Nanobody design against a bacterial CULT domain

This site asks a binder to cover exposed aromatic and aliphatic side chains while also satisfying the serines, charged groups and loop backbone around them. Burying the greasy parts can pay, but stranding a polar group without a partner has a cost. The target is a CULT domain-containing protein from a Deltaproteobacteria bacterium, and the binder is a nanobody.

Target sequence: MLREDAQQAGGATRADADPVWRCASCGAEVARARDRIPLDGAATRAFVNPEGIEYVVAGFSEAAGCSEVSDPSPYWSWFPGCSWQVSLCRSCSAHLGWRFSGAARFYGLIVDRLTAP

Starting nanobody: QVQLQESGGGLVQPGGSLRLSCAASGLIVSFFPMGWFRQAPGKEREFVAMIGITGSKTDYADSVKGRFTISRDNGKNTVYLQMDSLKPEDTAVYYCAADLHGYGGSTEEEAYQSWGQGTQVTVSS

In silico complex, binder last:
């Protein structure tokens, strides 16, 4: 008997370890809470684009609910050594943030366009 | 996938008007700067008009200022180009384009990554 029924009691691992962040527009799953990463040591960072629009951004190592729609661009990158691509919600096409690549690989997602778990 | 589809082109006499539409799918137009370009036979494609993310930033080629107006209807996910006082030199294929990088204010076609198939406008007596 290779299975130990008494050792599978839920006290060792909790299902709440897999909460998800969702697109605020359509509710689709975007990223897992366990893939959240700090940005320069902070939970979020604020950035302003050339048109003056402010984005409060959270970092993720993976965001399976996003798709990218452009080639990587190095211009005006908020993260030195990285190029970036716009990331859209895979389900509804809302602009959710950017995928960064180069010196590091991660997603910066716009917090007010997500619903936290 | 991002798709932009132009419509509203046609044949019109000098002094006439046309309204072009650019319907988008796979992209929400209110999140990105949008532009119109045109290409006459044998010429390079040239900038016509752009509208920024907020809608208050617009720019026009000198040759169309005062005659053309770009606008956006976010509820229909559509960008428009109203063309008044049309001249024979406005004859071209008109293209809608999206600036997916979000730089805004760009009159260069290289700043735009998604393009429609074009709609023909012919101004002839």

Numbering is sequential along each chain, with no antibody scheme applied. All structures and outcomes here are computed by prediction, and none is measured in an assay.

At the start, the binder's CDR1 lies against target V86, L88, S93 to H95 and R113. CDR2 meets target E51 and I53, while CDR3 reaches target V69, D71, S73, W76 and W84. Mutations always refer to the binder. Each mutant is made from the current lead, initially the starting nanobody, and replaces it only if predicted to be better.

1. G26E+G102L makes the modelled interface deteriorate sharply. In the lead, G26 of CDR1 hydrogen-bonds through its backbone to target S93, and G102 of CDR3 grazes target N49 and P50. The mutant has no reliable pose, so its contacts cannot be read. Either glycine may provide clearance or a backbone shape that a larger residue cannot, but the pair does not show which.

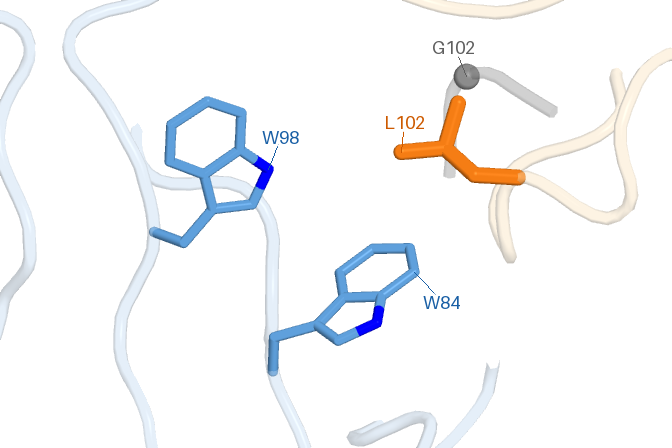
G102L near target W84 and W98, with the old side chain in gray, the new one in orange and target residues in blue. The close-ups each come from a single predicted structure, whose polar contacts are dashed; only those that persist from model to model count as bonds in the text.

2. Y103K is expected to be a weaker binder. The CDR3 tyrosine hydrogen-bonds to target S73 and rests against W76 and W84, whereas the lysine mutant cannot be placed with confidence. A flexible, charged chain is probably a poor substitute for a flat ring beside these tryptophans.

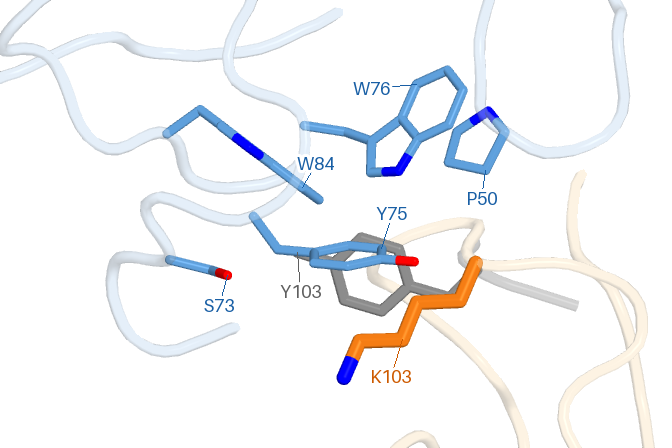
Y103K with target P50, S73, Y75, W76 and W84.

3. With K57R, the modelled interface is essentially unchanged. Lysine and arginine at this CDR2 position both only brush target E51. The swap keeps the positive charge and creates no firm contact, which may explain the indifference.

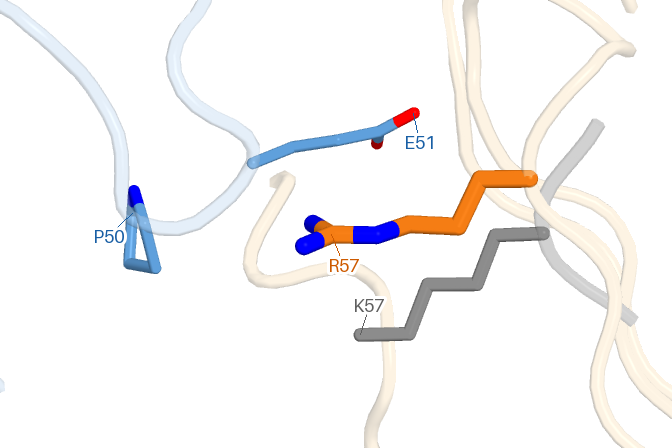
K57R beside target P50 and E51.

4. Y103F leaves predicted binding about where it was. Removing the hydroxyl costs the hydrogen bond to target S73, but the ring stays against W76 and W84 and adds packing on P50 and Y75. The ring therefore seems to matter more than the hydroxyl. The lead keeps its tyrosine.

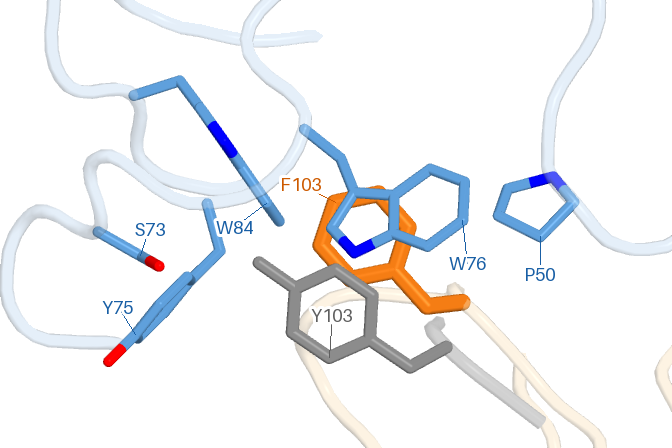
Y103F among target P50, S73, Y75, W76 and W84.

5. G26H makes no appreciable difference to the modelled interface. The backbone hydrogen bond from CDR1 to target S93 disappears, and the histidine only skims L88 and S93. Neither that bond nor the glycine appears essential.

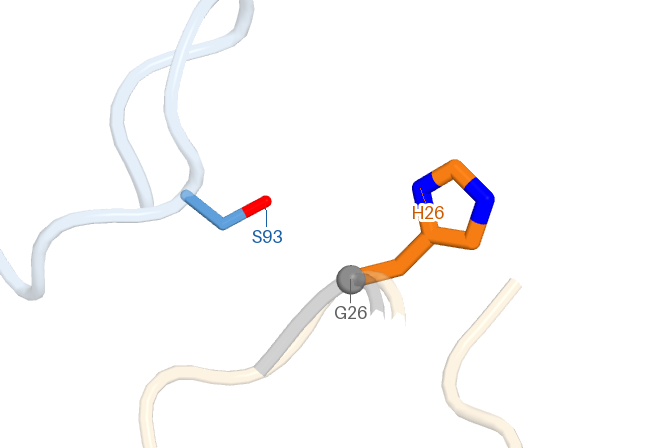
G26H next to target S93.

6. I53T+Y103I is expected to be a much weaker binder. The binder's I53, in CDR2, normally packs against target E51 and I53 and makes a backbone hydrogen bond to E51, while Y103 sits against the target's tryptophans. No dependable pose remains. Threonine offers less nonpolar surface and isoleucine lacks an aromatic face, so either change could be responsible.

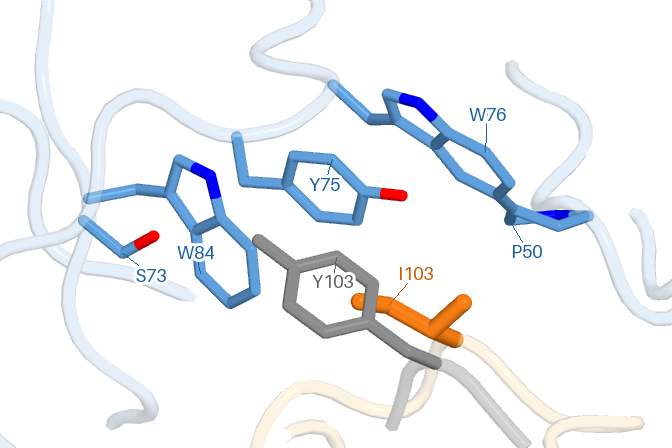
Y103I with target P50, S73, Y75, W76 and W84.

7. For I28L+G102Y, the modelled interface deteriorates. The lead's I28, in CDR1, rests on target S93 and A94, and G102 lies close to N49 and P50. The mutant's placement is too uncertain to interpret. Leucine is the milder substitution, so suspicion falls on the bulky ring at 102, though its effect is not isolated.

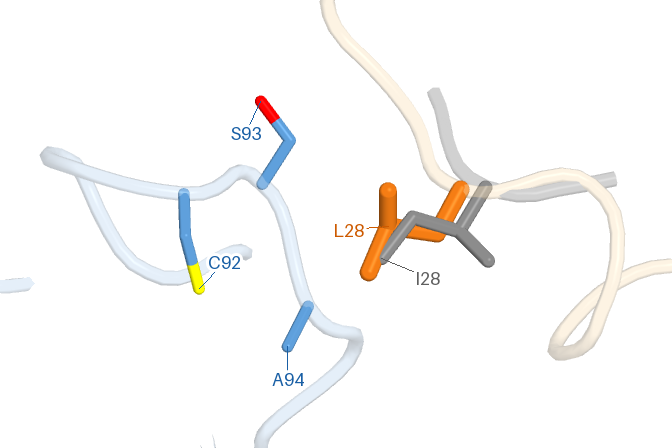
I28L by target C92, S93 and A94.

8. G26L+G52P is expected to bind about as well as the lead. In CDR1, L26 packs on target S93 in place of the glycine's backbone hydrogen bond. The binder's L27 also gains contact with S93, while its I28 leaves S93 and A94, so the loop seems to trade one set of contacts for another. In CDR2, proline at 52 only grazes target E51, as glycine did.

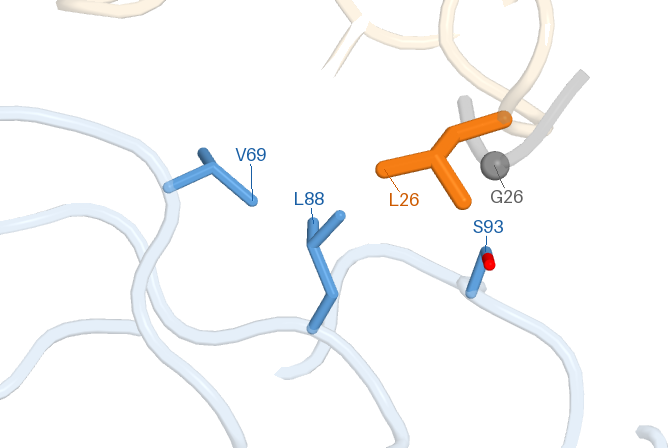
G26L with target V69, L88 and S93.

9. With Y103F+E108P, the modelled interface improves greatly, and this mutant becomes the current lead. F103 gives up the hydrogen bond to target S73 and the packing on W84, lying instead against P50, Y75 and W76. Further along CDR3, E108 had no steady contact, and P108 just reaches target Y75. The binder's H101 now hydrogen-bonds to target S73, and its Q113 packs on S70. Since Y103F alone was neutral, the gain probably needs E108P, alone or in combination. Proline may stiffen the loop in a useful shape, as its own contact seems too slight to account for the gain.

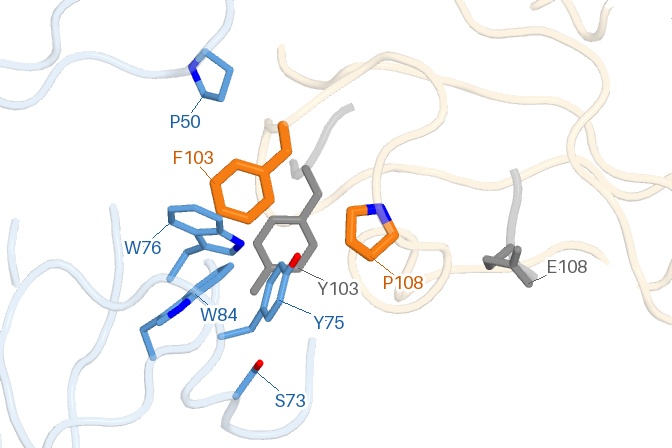
Y103F+E108P with target P50, S73, Y75, W76 and W84.

10. G102K is expected to be a far weaker binder. The glycine's light touch on target N49 and P50 gives way to a complex with no trustworthy pose. This single mutation ties the loss to position 102. Leucine and tyrosine here also appeared in poorer mutants, suggesting a need for glycine's small size or backbone freedom.

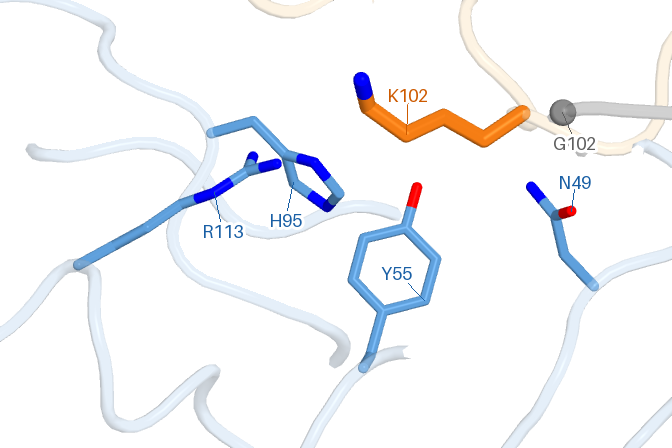
G102K with target N49, Y55, H95 and R113.

11. L27I+I53F causes a large deterioration of the modelled interface. L27 of CDR1 has only marginal contact with target S93, whereas the binder's I53 packs on target E51 and I53 and hydrogen-bonds to E51 through its backbone. The mutant does not settle into a credible pose. A phenyl ring may fit poorly in the isoleucine's place, but a contribution from L27I cannot be excluded.

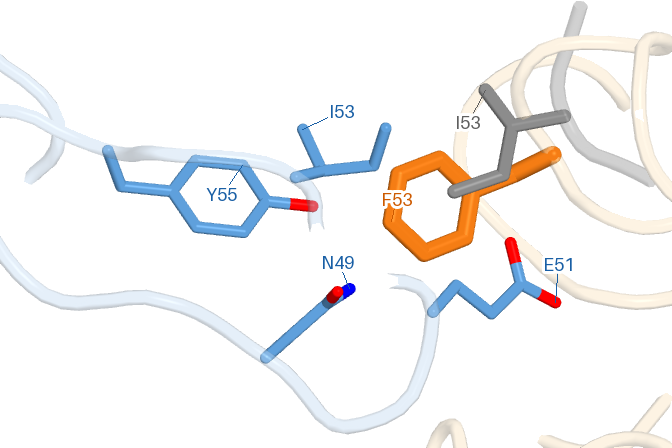
I53F near target N49, E51, I53 and Y55.

12. F31D+L100F is expected to be a stronger binder, and both mutations are carried forward. In CDR1, F31 packed on target A94, H95 and R113. D31 keeps the H95 packing, hydrogen-bonds to that residue's backbone and forms a salt bridge with R113. In CDR3, L100 packed on target S70 in the previous lead, while F100 also covers V69, W84 and V86. The binder's T54 gains a hydrogen bond to target E51, and its I53 stops packing there. Both charge pairing and fuller nonpolar coverage are plausible gains, and their shares cannot be separated.

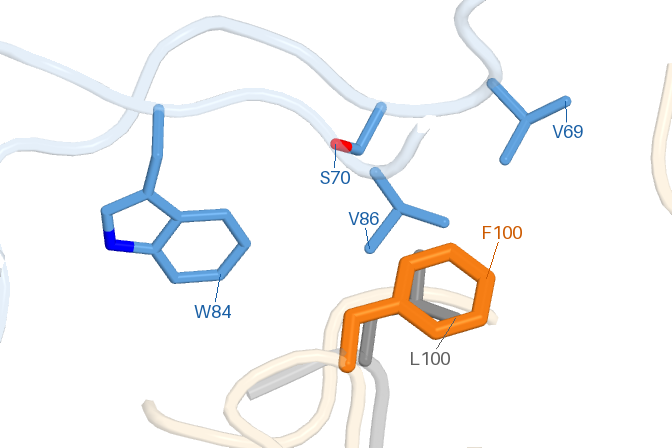
L100F against target V69, S70, W84 and V86.

13. Under F100W, the modelled interface deteriorates. Tryptophan keeps target V69, S70 and V86 but loses W84. The binder's F103 picks up W84 and its G26 regains the backbone hydrogen bond to target S93, evidently without making up the loss. The larger ring may be unable to sit as snugly as phenylalanine.

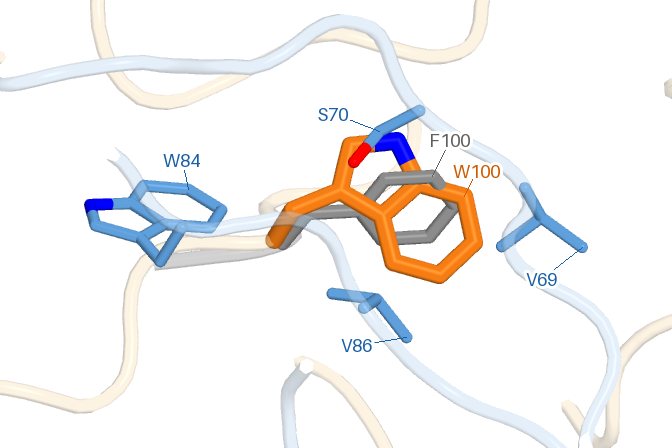
F100W against target V69, S70, W84 and V86.

14. G26V+I53R is expected to be a much weaker binder. Valine at 26 skims target L88 and S93, just as glycine does in this lead. R53 keeps the backbone hydrogen bond to target E51 and the packing on target I53, but brings a positive charge close to target R113. The binder's T54 loses its hydrogen bonds to E51 and K57 loses its packing there, although P108 now packs on target Y75. Repulsion and a disturbed CDR2 are the likelier causes, with G26V not ruled out.

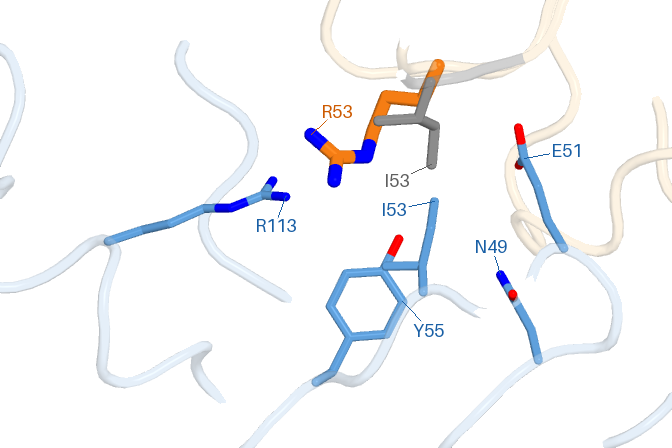
I53R with target N49, E51, I53, Y55 and R113.

15. A111L improves the modelled interface and joins the current lead. Alanine at this CDR3 position hardly reaches target Y75, while leucine packs against it. The binder's Q113 gains a hydrogen bond to the backbone of target D71, and G102 loses a backbone hydrogen bond to target N49. The longer nonpolar side chain probably helps by covering the tyrosine ring.

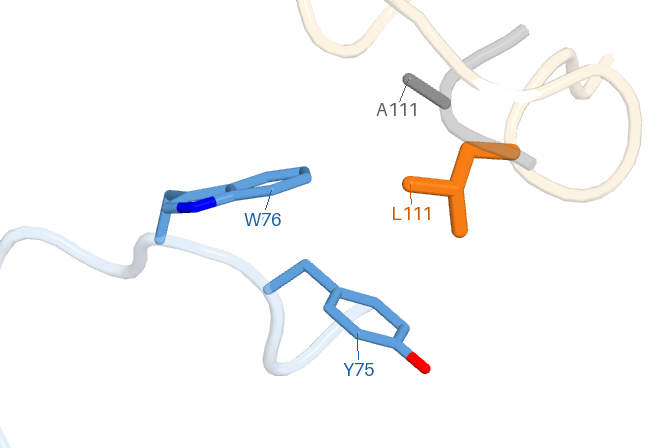
A111L beside target Y75 and W76.

16. F100N is expected to be a weaker binder. Asparagine stays against target V69 and hydrogen-bonds to its backbone, but abandons S70, W84 and V86. Elsewhere, the binder's I28 gains packing on target A94, T54 on target I53, and F103 a backbone hydrogen bond to target N49, while K57 stops packing on target E51. These new contacts apparently cannot replace a ring that spans the nonpolar patch.

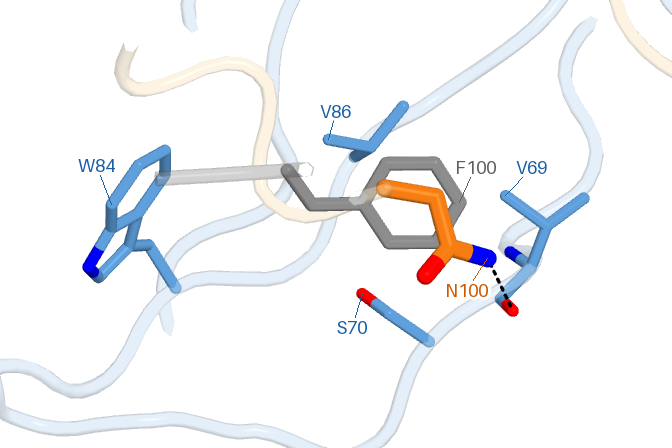
F100N with target V69, S70, W84 and V86.

17. With G26K+G52L, the modelled interface deteriorates severely. K26 makes a backbone hydrogen bond to target S93, which glycine only grazed in this lead, and L52 turns a faint contact with target E51 into packing. Meanwhile the binder's K57 loses its packing on E51, and its Q113 loses the hydrogen bond to target D71. Leucine may crowd CDR2 in a way proline did not, but the contacts neither explain a loss this large nor single out one mutation.

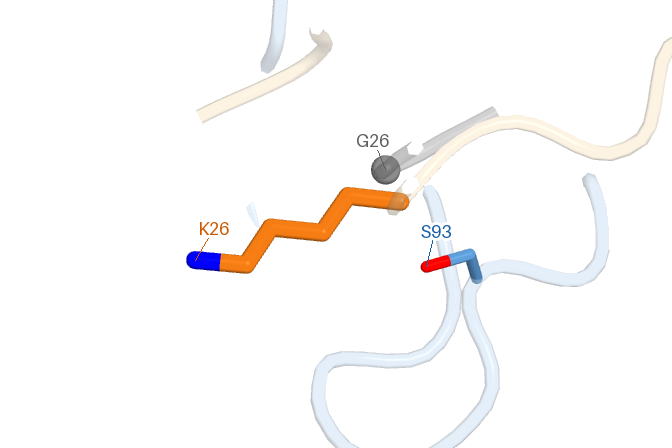
G26K next to target S93.

The best design overall is mutant 15, which carries F31D+L100F+Y103F+E108P+A111L. Its interface is predicted with confidence, and it is expected to be a much stronger binder than the starting nanobody.

Final nanobody: QVQLQESGGGLVQPGGSLRLSCAASGLIVSDFPMGWFRQAPGKEREFVAMIGITGSKTDYADSVKGRFTISRDNGKNTVYLQMDSLKPEDTAVYYCAADFHGFGGSTPEELYQSWGQGTQVTVSS

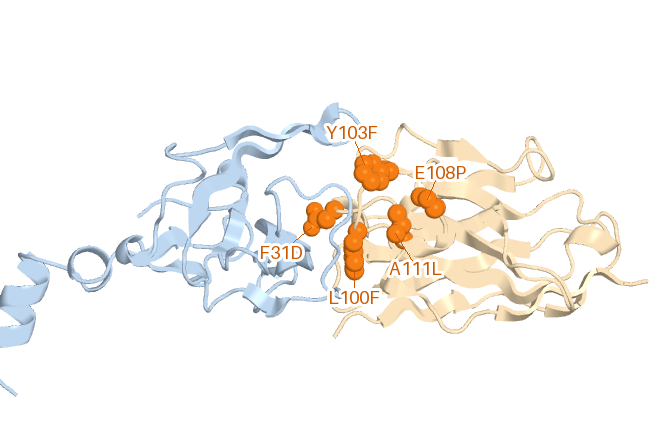
The final complex, with the target in pale blue, the binder in pale orange and side chains that differ from the start as orange spheres.

The predictions favor a binder whose CDR3 covers the target's aromatic and aliphatic surface with side chains of closely matched size. At binder position 100, phenylalanine spans target V69, S70, W84 and V86 and outperforms both tryptophan and asparagine. Position 103 favors an aromatic ring against target W76, with the hydroxyl optional, and position 111 favors leucine over alanine against target Y75. Proline at 108, tested together with F103, probably supports the loop's shape. H101 is retained, hydrogen-bonding to target S73 and packing on Y75 and W84.

Around this core, the favored design pairs D31 with target R113 and H95, and keeps F32 on target V86, L88 and H95. In CDR2, the binder's I53 packs on target I53 and joins T54 in hydrogen-bonding to target E51. Positions 26 and 57 tolerate some substitutions but show no predicted gain from them.

The predictions argue most directly against lysine at 102 or 103 and against a larger ring or a small polar side chain at 100. They also suggest keeping G102 and the binder's I53, and avoiding positive charge near target R113, although position 53 was only ever changed alongside another mutation.